User: What is this starting design, and how does it sit on its target, an outer membrane protein beta-barrel domain-containing protein from Bacteroidota?
Target: MKKFLLSLVALGVFGFAQAQDGGFRIGAHVGLPVGDASDVLSFNFGADVSYLFDVAPGFQAGLASGYSHYLGKDIDMGSVATLEVPDAGLIPIAATGRYQLAPSFFVAADLGYGVFVGDYADGGGFYYQPKVGYSASKFDVHAGYKGISDNGTLGSINLGINFKF
Starting binder: NIFDIIREVKRLEELVDRLDPEARERRRRRRRRERRDALELMAAAVDVMLDVIPAADGNDDTDELRDFLRRVIAAA

Structure prediction before any mutation:
Amino acid sequence: MKKFLLSLVALGVFGFAQAQDGGFRIGAHVGLPVGDASDVLSFNFGADVSYLFDVAPGFQAGLASGYSHYLGKDIDMGSVATLEVPDAGLIPIAATGRYQLAPSFFVAADLGYGVFVGDYADGGGFYYQPKVGYSASKFDVHAGYKGISDNGTLGSINLGINFKF
Amino acid sequence: NIFDIIREVKRLEELVDRLDPEARERRRRRRRRERRDALELMAAAVDVMLDVIPAADGNDDTDELRDFLRRVIAAA
Repeated sequence: MKKFLLSLVALGVFGFAQAQDGGFRIGAHVGLPVGDASDVLSFNFGADVSYLFDVAPGFQAGLASGYSHYLGKDIDMGSVATLEVPDAGLIPIAATGRYQLAPSFFVAADLGYGVFVGDYADGGGFYYQPKVGYSASKFDVHAGYKGISDNGTLGSINLGINFKF
Repeated sequence: NIFDIIREVKRLEELVDRLDPEARERRRRRRRRERRDALELMAAAVDVMLDVIPAADGNDDTDELRDFLRRVIAAA
């Protein structure tokens, strides 16, 4: 009897925690450019802001934005020359969706548009970041592929942490 | 436009490869070094995150997260 009752209480608490995970988040990320982007950019890092609405049990949707800064590479053009690629800045404006696979694990995706700022300010592209992650009471951690596509793709593998408010 | 820069860099690398027989090998060595350095930075960032998490959250989900992040570091 006691063990059955404890199981029911655990399921109830578990259900509430899984159903309500919306709200405001601020965080940071680091990333490693991959593919064609790795030829010209070496590393990215930045800040994230987002707001999630609880739209169904275990599912949140909302808006995401932030800033990612990409460090430019020096390109060796032989023994006598080096070409410096300027740093890039990216501001994404995206819808975000998130689904709880388990009590602490989620899958998510951001979809929208990324605007380049700084030396590349006349550019932008379709922004997307499929993500997987871990959700605790006060923070999330995620890993994902961040892509910006227009005529070509600028991709990176990212790790981030977001604090819940 | 960053996409234009990517295309121009590829074009220039192809030209250099035709003019300098060892350019492709030097570029390959440099890219391996750069990837190693980036992975080291990523591992350092994960280590910082592991140090911060116990102070921020306490007990329950932190052990699972630390195990996950330690596996990520080991794979790097």

Model: It is a three-helix minibinder of 76 residues. Helix 1 lies against target F116, Y120, L154, V40 and M77. Helix 2 crosses the strands at target V30, L32 and F43, and helix 3 reaches target Y134 and V141. Every structure here, and every gain, loss or lack of change, is a computed estimate rather than a measurement.

User: The first round mutates the binder with I2->T/E34->L/I53->V. What do the old residues touch, and what happens?

Model: I2 rests on target F116, Y120 and L154, E34 forms a salt bridge with target K73, and I53 meets target F139. The variant is expected to be a weaker binder. It has no reliable placement, so the contacts cannot single out a cause, and the starting design remains the parent sequence.

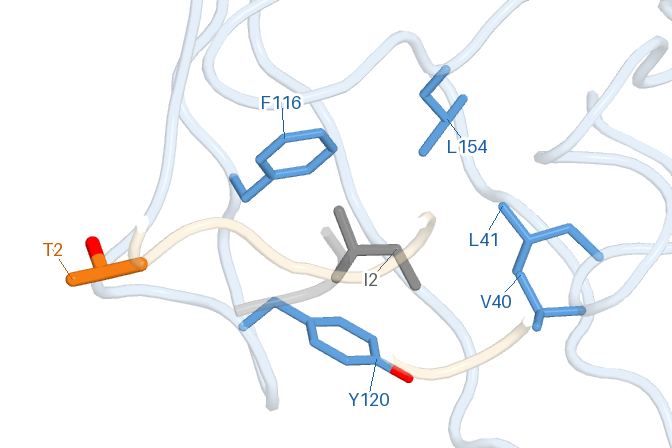
I2->T laid onto the earlier pose near target F116, Y120 and L154, with the old side chain gray, the new one orange and target residues blue. Throughout, dashed lines are the polar contacts of just the one model drawn; the description keeps to bonds found in a majority of the models.

User: What about A23->V?

Model: A23, in helix 2, has no lasting target contact. Predicted binding is about the same. Valine makes none either, which probably explains the indifference, and it is not kept.

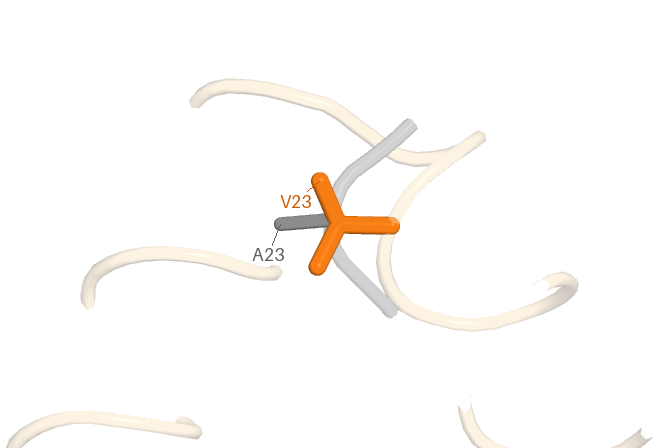
A23->V, with no target residue close enough to draw.

User: And I5->T/I6->K/M42->L?

Model: I5 touches target Y120, I6 meets target D36 and V40, and M42 covers target V30, G31, L32 and L159. A weaker binder is expected, and all three mutations are dropped. The model cannot place it dependably. Making two nonpolar contact residues polar may hurt, as may replacing a flexible methionine, but these effects are not separated.

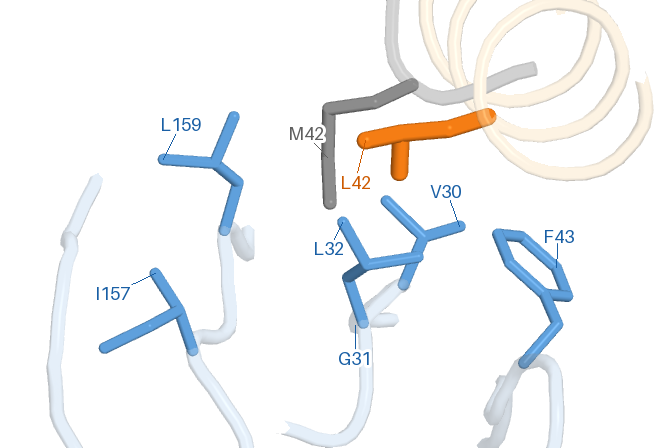
M42->L beside target V30, G31, L32 and L159.

User: How does I2->W/R35->Q/A38->M fare?

Model: I2 sits by target F116, Y120 and L154, R35 grazes target S38, and A38 lies against target L32. This one is expected to bind more weakly and is discarded. Its position is uncertain. Tryptophan and methionine both add bulk, so crowding is possible, though unproven.

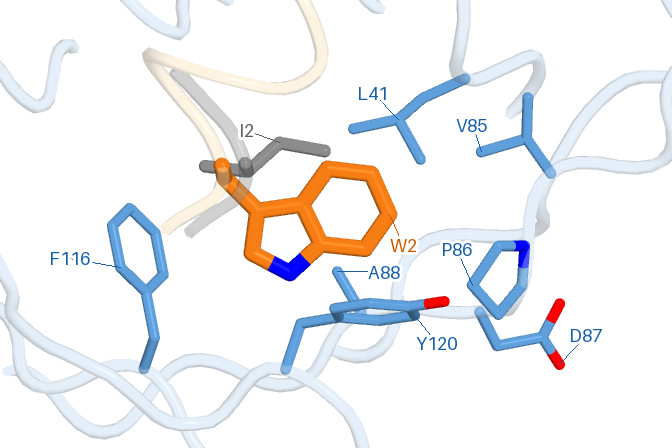
I2->W near target L41, F116 and Y120.

User: Next is R30->Q/E34->Y/T62->I.

Model: R30 only brushes target D76, E34 pairs with target K73, and T62 has no steady contact. The result is expected to be a stronger binder and becomes the parent sequence. Q30 hydrogen-bonds to the backbone of target D74 and D76. Y34 lies against target S42 and K73 and also bonds to the D74 backbone, while I62 stays clear. Binder R26 gains a salt bridge with target D76. This polar network plausibly outweighs the lost bridge, although no single mutation can take the credit.

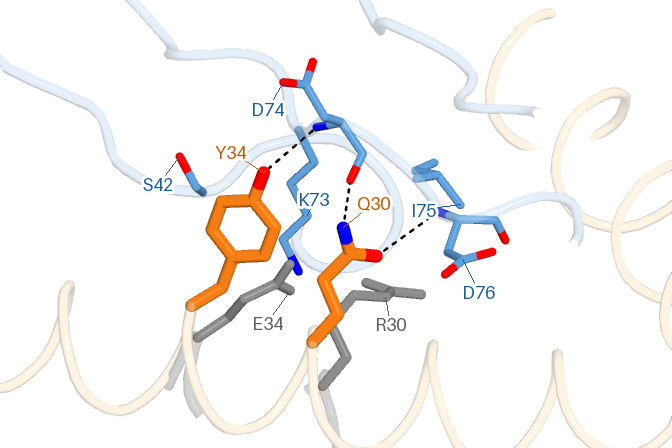
E34->Y and R30->Q beside target S42, K73, D74 and D76.

User: What does L65->V do?

Model: In the current parent sequence, L65 of helix 3 holds no steady target contact. The prediction is a stronger binder, so valine is carried forward. V65 nestles against target Y134, F139 and V141, binder D61 reaches target Y134, and binder F68 meets target V132 and H142. The shorter side chain may let the helix settle closer to the strands.

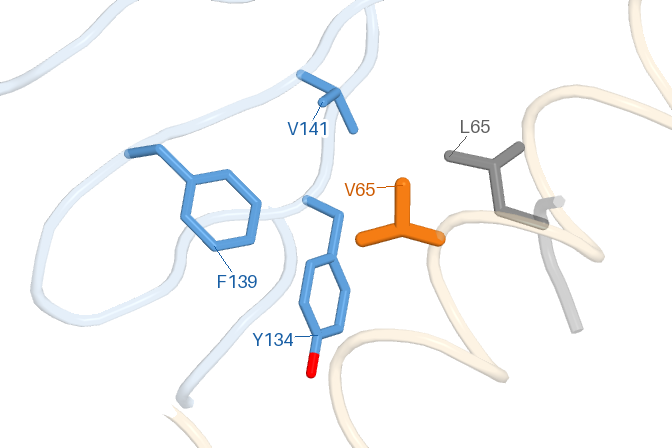
L65->V near target Y134, F139 and V141, with the old binder laid onto the new pose.

User: And F3->I/Y34->I?

Model: F3 lies along target D150 through L154. Y34 touches target S42 and K73 and bonds to the D74 backbone. Expect a much weaker binder, which is not adopted. I3 shifts to target F116, S149 and G152. I34 keeps its neighbours but cannot make the side-chain hydrogen bond, and Q30 loses its bond to target D76. Losing either ring could be responsible.

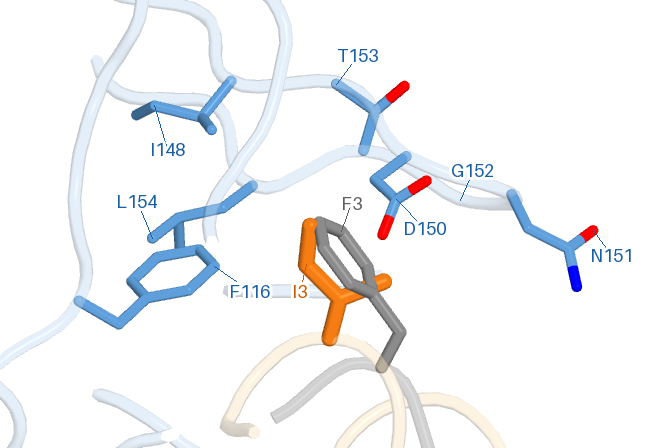
F3->I among target F116, D150, G152, T153 and L154.

User: What comes of N1->S/D61->A?

Model: N1 skims target Y120 and D122, while D61 leans on target Y134 and hydrogen-bonds to it. The pair is expected to make a stronger binder, and both mutations join the parent sequence. S1 skims the same residues, and A61 has just a faint contact with target Y134, so the contacts do not explain the gain. Removing a charge beside a largely nonpolar surface might help.

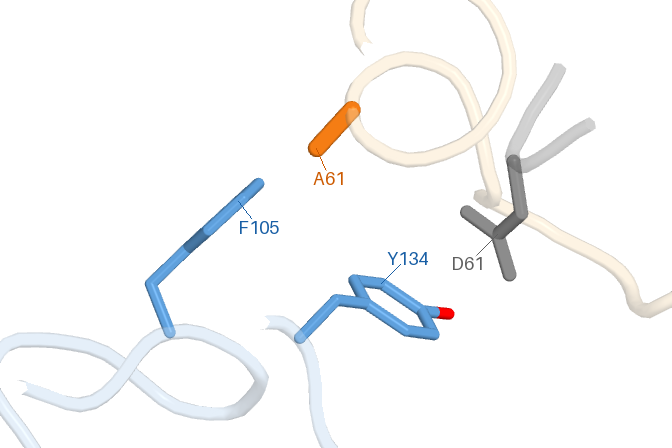
D61->A near target F105 and Y134, with the old binder laid onto the new pose.

User: How about A38->V?

Model: A38 lightly contacts target L32, S42 and F43. With valine, the design is expected to be a far weaker binder, so alanine stays. No trustworthy binding position emerges. There is probably little room here, which also fits the earlier variant containing A38->M, and valine suits helices less well than alanine.

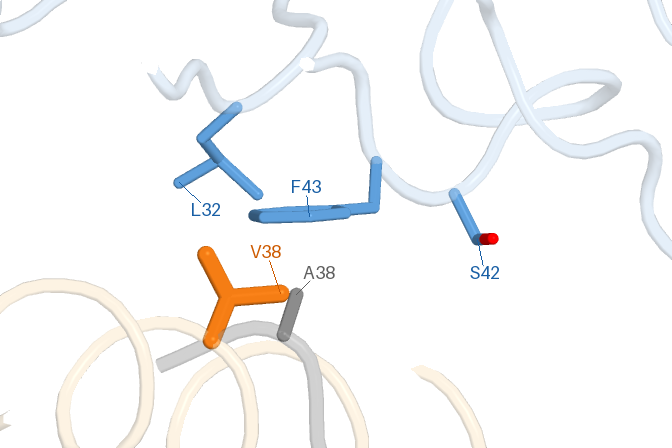
A38->V beside target L32, S42 and F43.

User: And I2->P?

Model: I2 now rests on target F116 and Y120. Proline is predicted to give a weaker binder and is left out. P2 keeps target F116 but loses Y120, and a new bond from binder S1 to the backbone of target D122 apparently does not compensate. Isoleucine seems to span the two rings well, consistent with the threonine and tryptophan variants, though those carry other mutations.

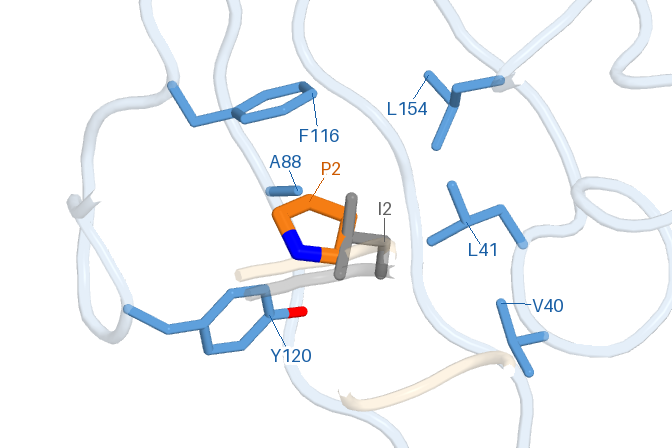
I2->P near target F116 and Y120.

User: What happens with L39->K?

Model: L39 makes only glancing contact with target L32. Lysine is expected to yield a stronger binder and enters the parent sequence. K39 lies more fully against target L32, while binder I53 gains target I161 and binder A76 gains target I157. Lysine's carbon chain can probably cover the leucine while its charge points away; no new salt bridge appears.

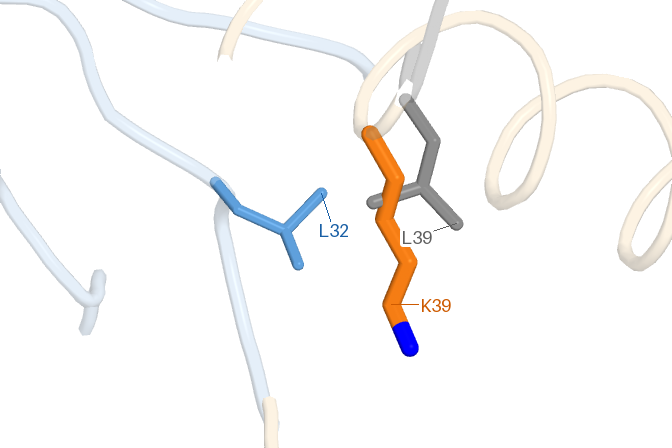
L39->K beside target L32.

User: Then F3->I/I53->V/I73->V?

Model: F3 touches target D150, G152, T153 and L154, I53 meets target F139 and I161, and I73 rests on target L159. The expectation is a weaker binder, leaving the parent sequence unchanged. I3 contacts target F116 and G152 instead, V53 loses target I161, and V73 hardly reaches target L159. Each side chain shrinks, so thinner packing is a likely cause.

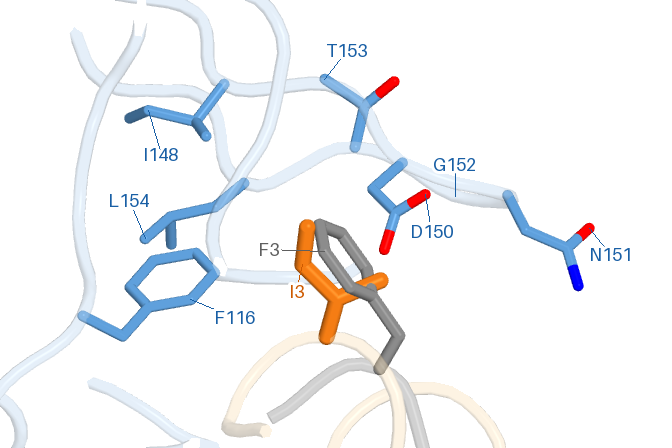
F3->I near target F116, D150, G152, T153 and L154.

User: And I53->V alone?

Model: I53 bridges target F139 and I161. Binding is expected to be essentially unchanged, and isoleucine stays. V53 holds only target F139, while binder D57 gains a hydrogen bond to target S137. This suggests that the previous round's loss owes more to F3->I, I73->V or both.

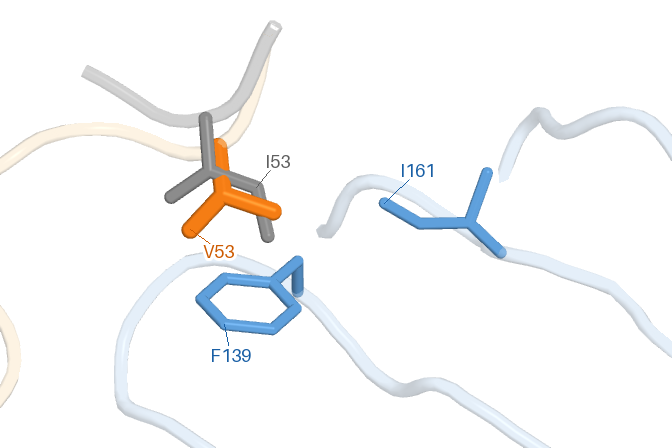
I53->V beside target F139 and I161.

User: What about V48->I?

Model: V48 has no persistent target contact. The variant is expected to be neither a stronger nor a weaker binder. I48 also stays out of the interface, so its extra carbon likely has little to do, and it is not retained.

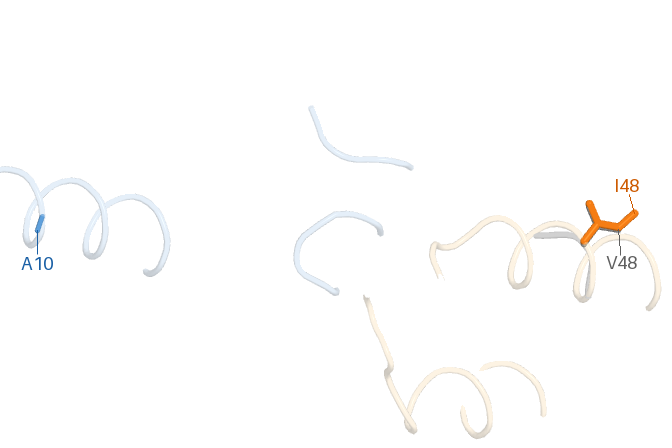
V48->I with target A10.

User: How does Q30->R/M49->I turn out?

Model: Q30 bonds to the backbone of target D74 and D76, and M49 stretches over target H29, V30, G160 and I161. A much weaker binder is expected, and neither mutation is kept. R30 merely brushes target D76, and I49 only grazes target V141 and I161. Binder Y34 also loses its bond to target D74, and binder M42 loses target V30. Both the polar network and the strand packing seem to suffer, so the blame cannot be divided.

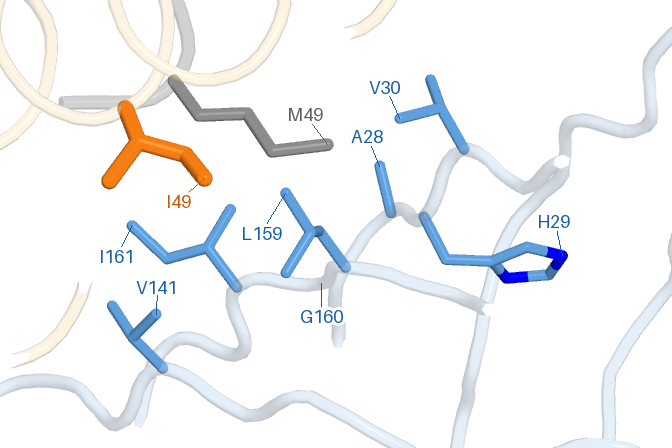
M49->I among target H29, V30, V141, G160 and I161.

User: And V52->F?

Model: V52 makes no steady target contact. Predicted strength stays about level, so valine remains. F52 just brushes target F163, probably too lightly to matter.

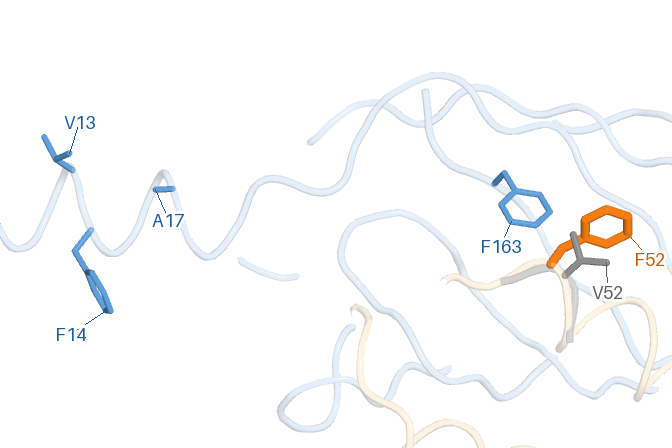
V52->F near target V13, F14, A17 and F163.

User: Which design is best overall?

Model: The parent sequence carrying N1->S/R30->Q/E34->Y/L39->K/D61->A/T62->I/L65->V. It is expected to be a far stronger binder than the start, with a confidently modelled interface.
Final binder: SIFDIIREVKRLEELVDRLDPEARERRRRQRRRYRRDAKELMAAAVDVMLDVIPAADGNDAIDEVRDFLRRVIAAA

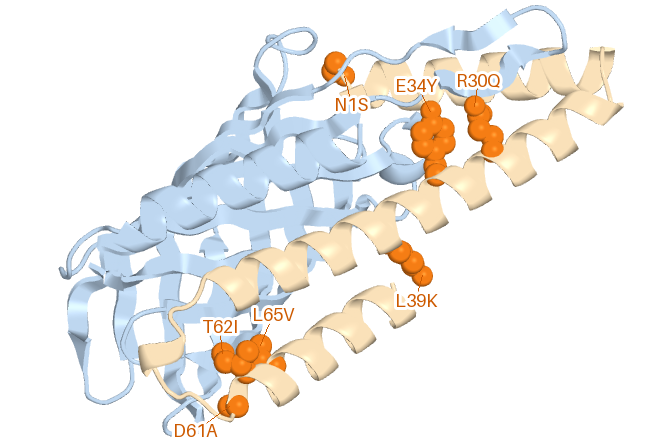
The whole final complex, with the target pale blue, the binder pale orange and side chains that differ from the start as orange spheres.

User: So what does this target want from a binder?

Model: The predictions favor broad nonpolar coverage with a polar anchor. On helix 1, that means isoleucine at 2 against target F116 and Y120, and probably phenylalanine at 3 along target G152 to L154, with I5 and I6 adding cover.

On helix 2, they favor the hydrogen-bonding pair Q30 and Y34 at the backbone of target D74 and D76, a small alanine at 38, and lysine over leucine at 39 beside target L32. Flexible M42 and M49 cover the strands around target V30, though neither is varied alone. On helix 3, they favor compact valine at 65 against target Y134 and V141, and possibly alanine at 61, with L69, V72 and I73 covering target L159.

They disfavor bulk at 38, proline at 2, and combinations that strip the rings from 3 and 34 or disturb the backbone hydrogen bonds. The modest nonpolar swaps at 23, 48, 52 and 53 make little predicted difference.